Engineer: The target is acylphosphatase from the Bacteroidota/Chlorobiota group: MSIVNAKIVVSGSVQGVGYRWFADRIARKHELYGFVENRPDGTVFLEVEGERKAVEECVKDLKTGPRSASVTNVAVEWGPPHHLFIAFKIKA
The starting antibody Fv, numbered sequentially along each chain, is: VH: EVQLQESGPSLVKPSQTLSLTCSVTGDSDSGDDWSWIRKFPGNKLEYMGYIDDDGDTTYHPSLKSRISITRDTSKNQHYLQLSSVTTEDTATYYCANGPGDYWGEGTLVTVSA VL: DIVLTQSPATLSVTPGDSVSLSCRASQSVRAYLHWYQQKSHESPRLLIKYMLERDSGIPSRFSGSGSGTDFTLSINSVETEDFGMYFCQQYKSFPFTFGGGTKLEIK

In silico complex, binder last:
């Protein structure tokens, strides 16, 4: 039962398709902290913290995405937690 | 930013269906969750439900048999239908995004014989 | 359903006073607690999101604090435009719920 950090880059047709709100629902479901944002290069970036198993399930859900999305890659960088987040937030 | 405007009738008879439209302008690239919230006389707020970008809906359990939220993405509109209304459905109805980052102006709907 | 209880129901103050409004949740909502202001004949306006974060354009005299089940909205040096209703909302678990509100009125 360990807390981990994951930096996640989601590639594909993933902006403008409700991906950030999808990620928000998934993070609340799995009791994860962090944030999600759209990047200028067309990717969606997440940083998540929580129990390793919950983060792994989150990554699996992110690979699917909402039905309107076409996810071509999900890159994950694992690391130790920073304990700086109090919720999961959608960044504008 | 994002602007929302409700439209529809202000008076509905008991047993009829209340139908409202929310028109959204401003954020054309957003895939937001779109919600309906109502405020009863006496300042009680109720989050009725929402529709996501895929068209999937989530409804307050007490309304699940009577509520329908739908959308037309080409018009940037979403719709509330509430069937079999009673005077207890008299409220100001708001559309909003997500939890309530942005709210429409609100429209008072009175249910009266 | 998660019940949010706001107190006091009414708070009568003079402009310049500092006040605190309470919101208590029946179970933990972590930091998923938002505060709204609603003035007469207006729509609700988001003030504080995620317990602590002021929304864009909200004056710094508004601040939020709390933990899991006990939350406070503070207004330092109340101004005349601050009078109206204040609602808390939990966004942790559906159905999302609101408190009953606190009316801030001029003494």
């Amino acid at each position: 039962m360990s807390i981990v950090n994951a930096k996640i880059v989601v590639s594909g047709s993933v902006q403008g398709v409700g991906y950030r709100w999808f990620a928000d629902r998934i993070a609340r479901k799995h009791e994860l902290y962090g944030f999600v944002e759209n990047r200028p290069d067309g990717t969606v970036f997440l940083e998540v913290e929580g129990e390793r198993k919950a983060v792994e399930e989150c990554v699996k859900d992110l690979k699917t995405g909402p039905r309107s999305a076409s996810v071509t890659n999900v890159a994950v960088e694992w690391g130790p937690p920073h304990h700086l987040f109090i919720a999961f937030k959608i960044k504008a | 930013e994002v602007q929302l405007q409700e439209s529809g009738p202000s008076l509905v008879k008991p047993s009829q269906t209340l139908s409202l439209t929310c028109s959204v302008t401003g954020d054309s690239d957003s895939g937001d969750d779109w919600s309906w919230i109502r405020k009863f006389p006496g300042n009680k707020l109720e989050y009725m439900g929402y529709i996501d970008d895929d068209g999937d809906t989530t409804y307050h359990p007490s309304l699940k048999s009577r509520i329908s939220i739908t959308r037309d993405t080409s018009k940037n509109q979403h719709y509330l239908q509430l069937s079999s209304v009673t005077t207890e459905d008299t409220a100001t109805y708001y559309c909003a995004n997500g939890p309530g980052d942005y709210w429409g102006e609100g429209t008072l709907v009175t249910v009266s014989a | 359903d998660i019940v949010l209880t706001q107190s006091p129901a009414t708070l009568s103050v003079t402009p310049g006073d500092s006040v605190s409004l309470s919101c208590r949740a029946s179970q933990s909502v972590r930091a998923y607690l938002h505060w709204y202001q609603q003035k007469s004949h207006e729509s609700p306006r988001l003030l504080i999101k995620y317990m602590l974060e002021r929304d864009s354009g909200i004056p710094s005299r508004f601040s939020g604090s709390g933990s899991g089940t006990d939350f406070t909205l503070s207004i330092n040096s109340v101004e005349t435009e601050d009078f109206g209703m204040y609602f808390c909302q939990q966004y942790k678990s559906f159905p999302f719920t609101f408190g009953g509100g606190t009316k801030l009125e001029i003494k």

Analyst: Every structure and outcome here is computed, not measured.

Engineer: Would VH D32Y tighten or loosen the predicted grip on the target?

Analyst: Loosen it greatly. In CDR-H1, D32 hydrogen-bonds to and rests against target W21. The variant has no reliable pose, perhaps because tyrosine is too bulky here.

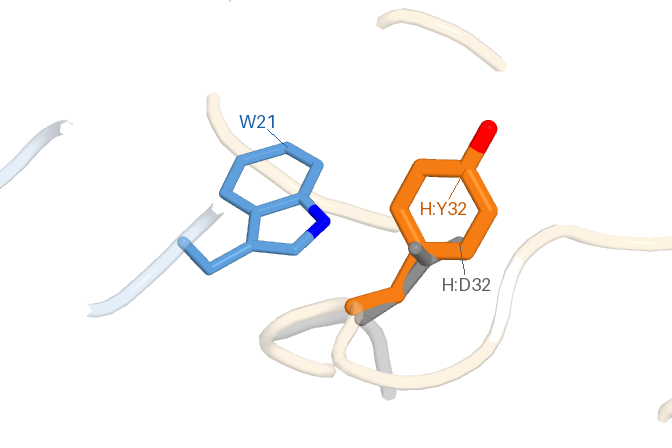
VH D32Y overlaid on the reference pose near target W21, with the old side chain gray, the new orange and the target blue. These views use one predicted model apiece and draw its polar contacts as dashes; a bond that most other predictions lack is treated as absent in the text.

Engineer: Is predicted binding stronger or weaker with VH D53G plus VL Y32D, Y50H and Y91L?

Analyst: Far weaker, with no dependable pose. VH D53 normally touches target V17 and G18, while the VL tyrosines cover target R28, A87 and K89. Losing that aromatic surface may hurt, but no mutation is isolated.

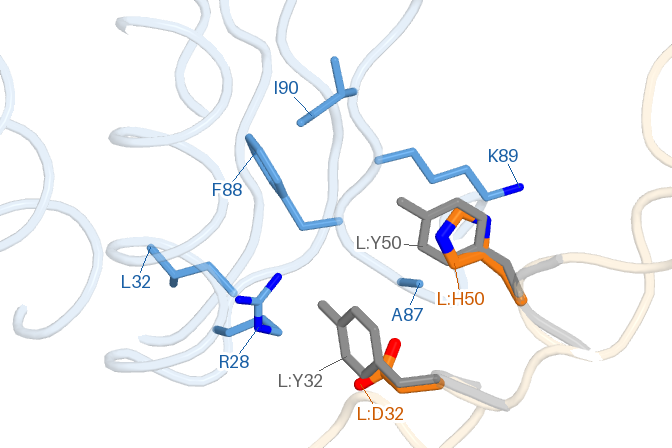
VL Y50H and Y32D overlaid on the reference pose near target R28 and A87 to I90.

Engineer: How does modelled binding shift, if at all, with VH D32N and G98L plus VL Y50H and Y91Q?

Analyst: Sharply downward, and the pose is uncertain. VH D32 and G98 sit by target W21, where leucine might crowd, and the two VL tyrosines are replaced again. Any of these could be responsible.

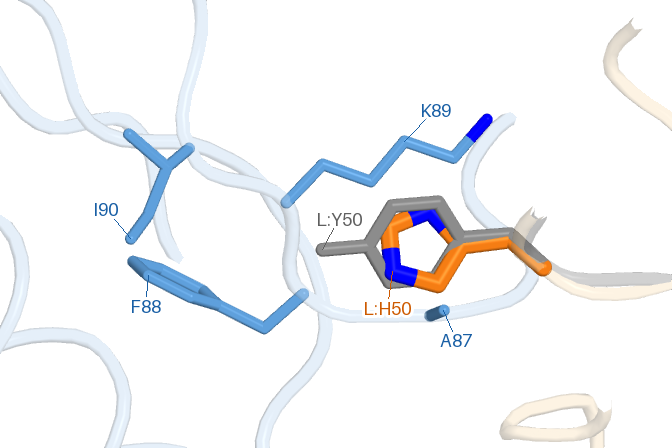
VL Y50H overlaid on the reference pose beside target A87 to I90.

Engineer: Would VH D54R tighten or loosen the modelled grip?

Analyst: Loosen it. In CDR-H2, D54 nestles against target P66 and R67 and hydrogen-bonds to R67 and S68. Arginine only grazes R67, probably being too long and like-charged for this loop.

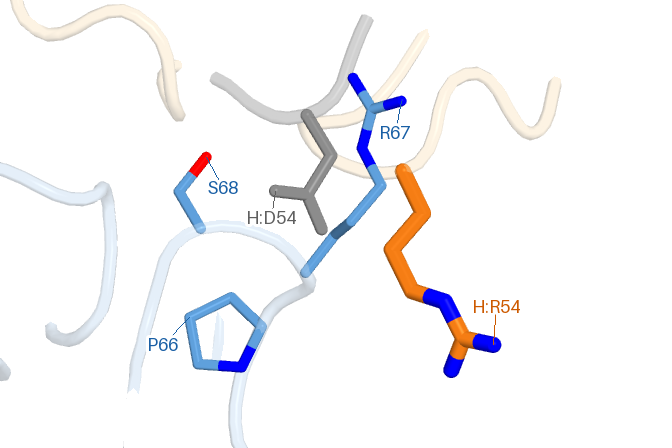
VH D54R beside target P66, R67 and S68.

Engineer: Is binding expected to be stronger or weaker with VH D33Q, Y50T, D53L and D54R?

Analyst: Much weaker, without a trustworthy pose. This repeats the unfavorable D54R, removes the charge pairing VH D33 with target R25, and alters two more CDR-H2 residues. Their shares can't be separated.

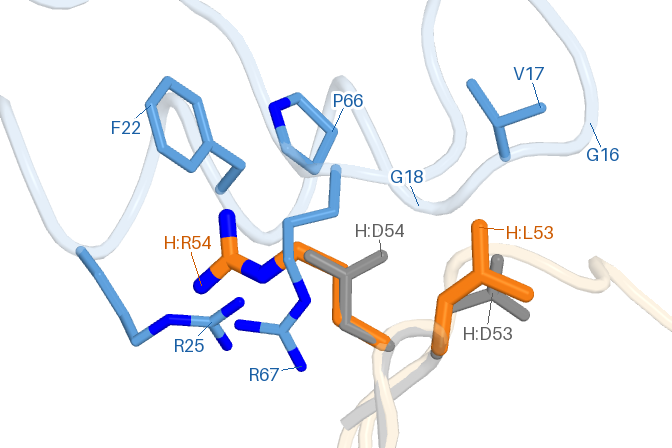
VH D54R and D53L overlaid on the reference pose near target V17, G18, P66 and R67.

Engineer: How does predicted binding shift with VH D33P?

Analyst: Upward, making this the reference. Proline gives up the salt bridge to target R25 but still lies against W21. VH Y50 joins it there as VH D32 and P99 let go. VH D53 and VL Y50 gain hydrogen bonds to the target backbone at G18 and I90, respectively. Proline's rigid, nonpolar ring may suit tryptophan and steady CDR-H1.

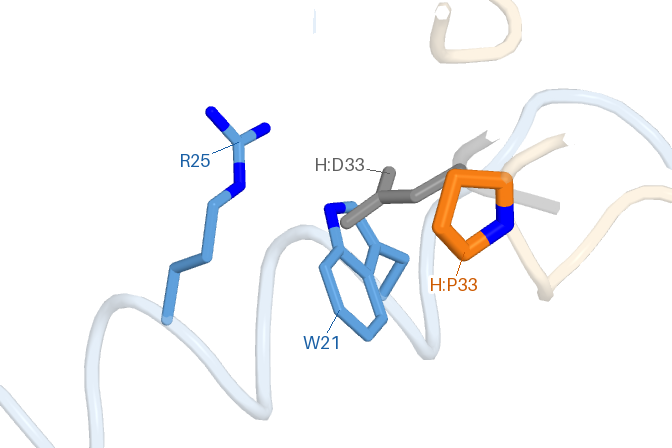
VH D33P with target W21 and R25.

Engineer: Would VH Y50K with VL E53D tighten or loosen the predicted grip?

Analyst: Neither, likely, so the reference stays. Lysine loses tyrosine's contact with target W21, but VH D32 returns there, possibly compensating. In CDR-L2, the shorter acid still pairs with target K89.

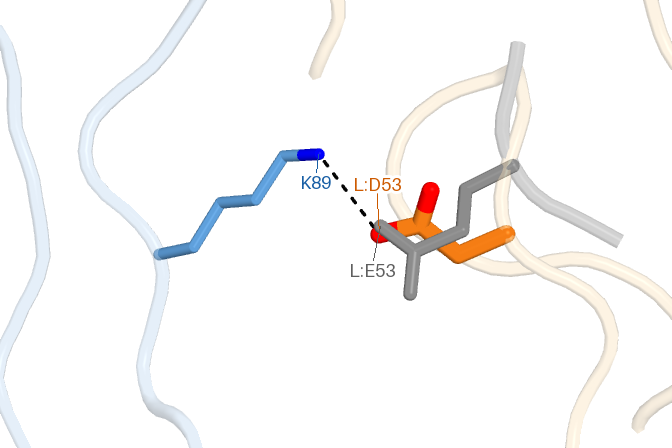
VL E53D beside target K89.

Engineer: Stronger or weaker predicted binding for VH D56Y?

Analyst: Weaker. D56, in CDR-H2, forms a salt bridge with target R67, whereas tyrosine finds no lasting contact. VH D54 also loses a backbone hydrogen bond to R67. That arginine appears to favor acidic partners.

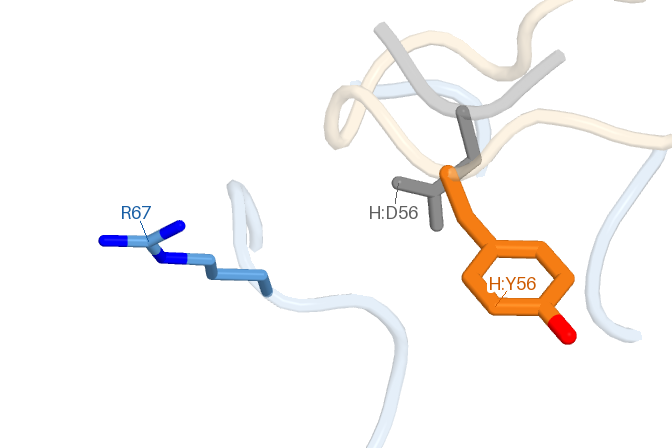
VH D56Y near target R67.

Engineer: How does computed binding shift with VH D29I and VL E53D?

Analyst: It hardly moves, and neither is kept. Isoleucine drops the salt bridge from CDR-H1 to target R20, suggesting that bridge is dispensable. VL D53 again holds target K89.

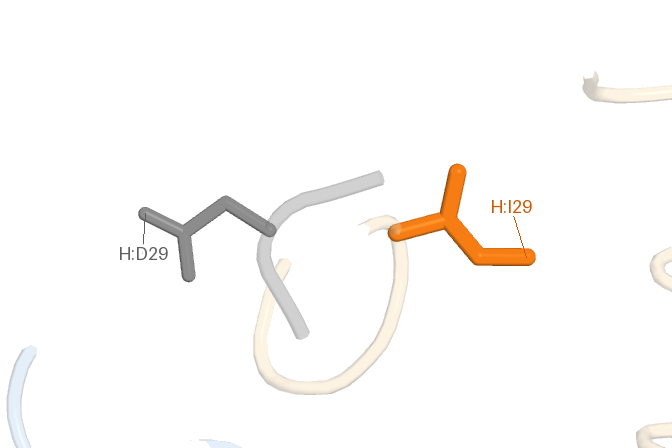
VH D29I, with the old binder overlaid on the new pose and no target residue close enough to draw.

Engineer: Would VH S30D with VL L52N tighten or loosen the modelled grip?

Analyst: Tighten it, and both enter the reference. VH S30 merely touches target G16. Aspartate hydrogen-bonds to the G16 backbone and to N38, and takes over the R20 salt bridge from VH D29. Meanwhile, VL N52 only brushes target I86, which leucine rests on. The new polar network is the likelier cause, though it isn't tested alone.

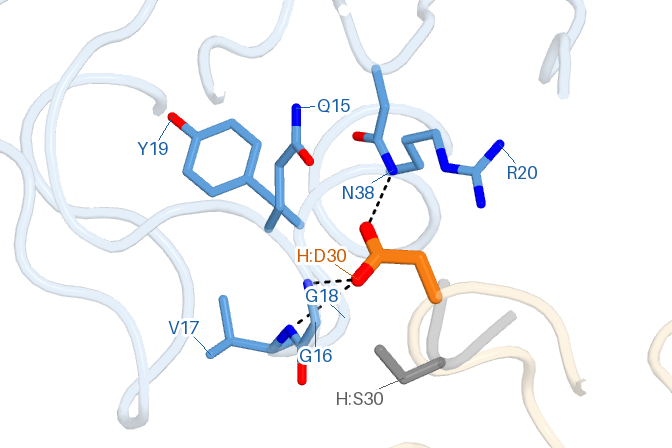
VH S30D among target Q15 to R20 and N38.

Engineer: Stronger or weaker in the prediction: VH D101Q with VL R30E, E53D and Y91I?

Analyst: Stronger, and all are carried forward. In CDR-L1, E30 trades arginine's salt bridge with target E31 for a hydrogen bond to Y33. VL I91 loses tyrosine's packing on target R28 but keeps the backbone hydrogen bond, and VL K92 adds another. VL D53 retains target K89, and VH 101 has no steady contact either way. The contacts don't single out a cause.

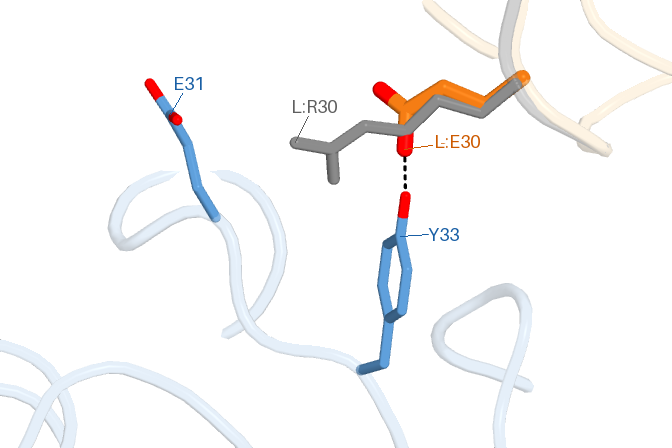
VL R30E with target E31 and Y33.

Engineer: How does predicted binding shift with VL Y50D and I91S?

Analyst: Steeply downward. D50 gains a salt bridge to target K89 but loses tyrosine's hydrogen bond to the I90 backbone. S91 adds hydrogen bonds to target R25 and R28, while the bonds from VL K92 to R28 and VH D30 to N38 disappear. Perhaps small polar side chains can't replace the lost bulk.

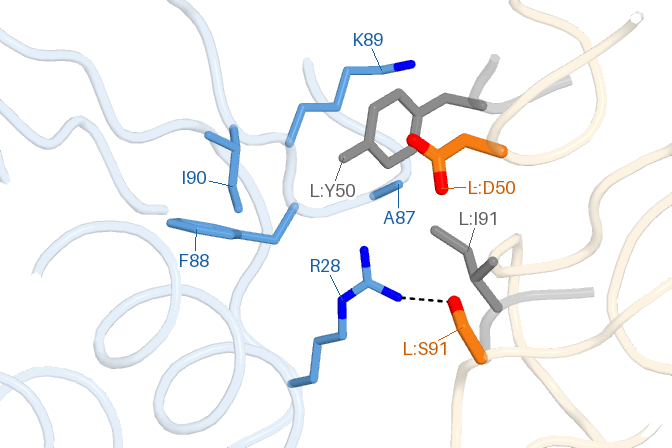
VL Y50D and I91S near target R28 and A87 to I90.

Engineer: Would VH D52T tighten or loosen the computed grip?

Analyst: Neither, likely, and it isn't kept. Both residues only skim target W21 from CDR-H2. A backbone hydrogen bond between VH D30 and target G18 goes, at little apparent cost.

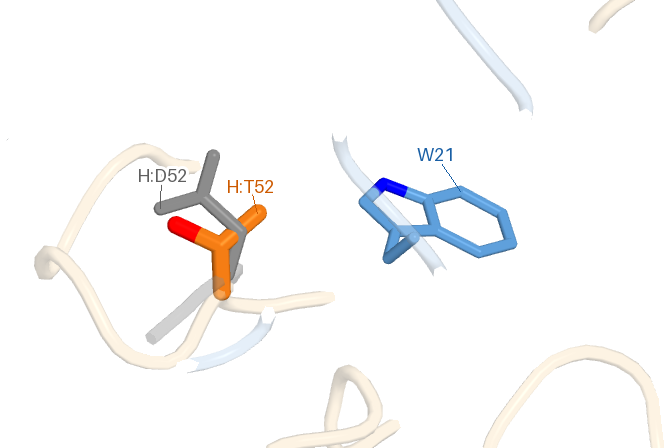
VH D52T near target W21.

Engineer: Stronger or weaker modelled binding for VH D30V, D32Y and D53S with VL N52V?

Analyst: Far weaker. The pose changes, and no mutated residue keeps a steady contact. Valine can't reproduce VH D30's polar network around target R20, VH 53 leaves target V17, and D32Y is unfavorable alone, so several causes are plausible.

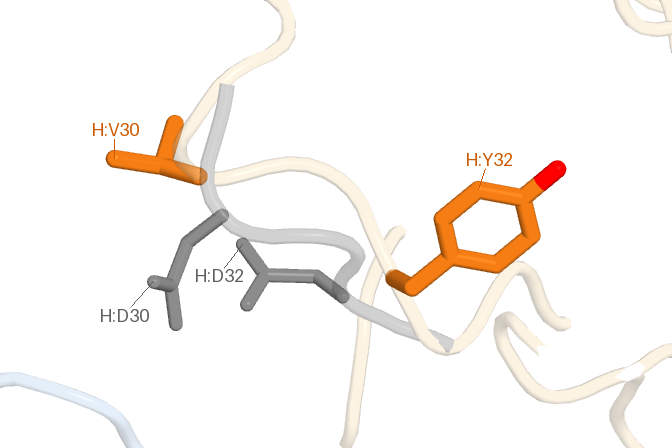
VH D30V and D32Y, with the old binder overlaid on the new pose and no target residue close enough to draw.

Engineer: How does predicted binding shift with VL Y32V?

Analyst: Far downward. This CDR-L1 tyrosine lies against target R28 and A87 and hydrogen-bonds to the F88 backbone. Valine keeps only the R28 contact, and VL I91 and K92 lose their backbone bonds to R28. Tyrosine's reach and hydroxyl probably brace the whole patch.

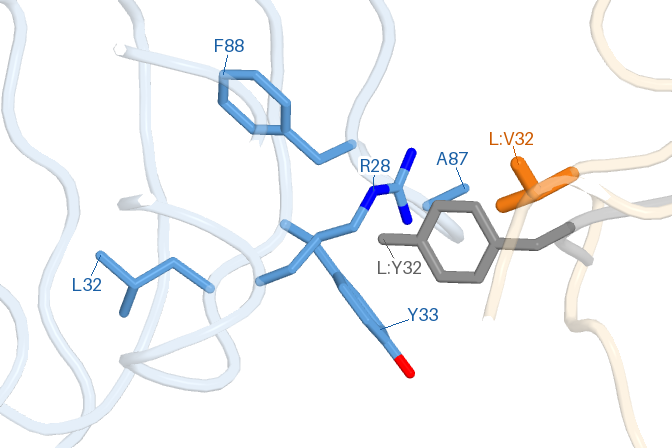
VL Y32V near target R28, A87 and F88.

Engineer: Which design comes out best?

Analyst: The one carrying VH S30D, D33P and D101Q with VL R30E, L52N, E53D and Y91I, predicted to bind far better than the start: VH: EVQLQESGPSLVKPSQTLSLTCSVTGDSDDGDPWSWIRKFPGNKLEYMGYIDDDGDTTYHPSLKSRISITRDTSKNQHYLQLSSVTTEDTATYYCANGPGQYWGEGTLVTVSA VL: DIVLTQSPATLSVTPGDSVSLSCRASQSVEAYLHWYQQKSHESPRLLIKYMNDRDSGIPSRFSGSGSGTDFTLSINSVETEDFGMYFCQQIKSFPFTFGGGTKLEIK

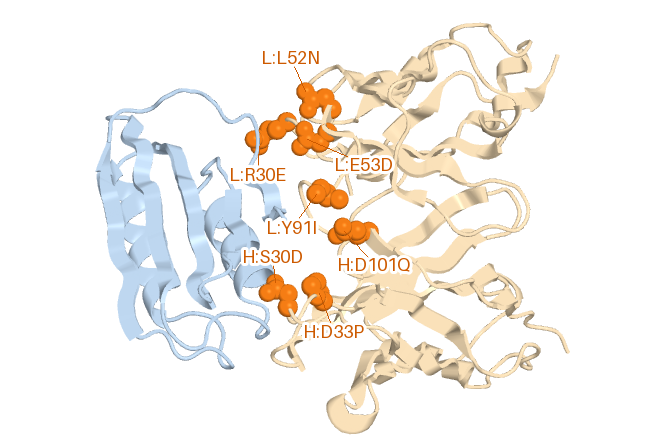
The final complex, with the target pale blue, the binder pale orange and the changed side chains as orange spheres.

Engineer: What does this target want from a binder?

Analyst: The predictions favor aspartates facing its arginines: VH D54 and D56 at the loop around R67, and VH D30 at R20, G16 and N38. Against target W21 they favor proline at VH 33, with VH Y50 and VL F96 alongside.

They also favor tyrosine at VL 32 and probably VL 50, reaching the target backbone at F88 and I90. Either acid at VL 53 pairs with target K89, and the backbone of VL 91 and 92 holds target R28.

They disfavor tyrosine at VH 32 or 56, arginine at VH 54 and a small side chain at VL 32. Salt bridges alone are a poor guide, since designs that give one up can still improve in the predictions, and one that gains one falls steeply.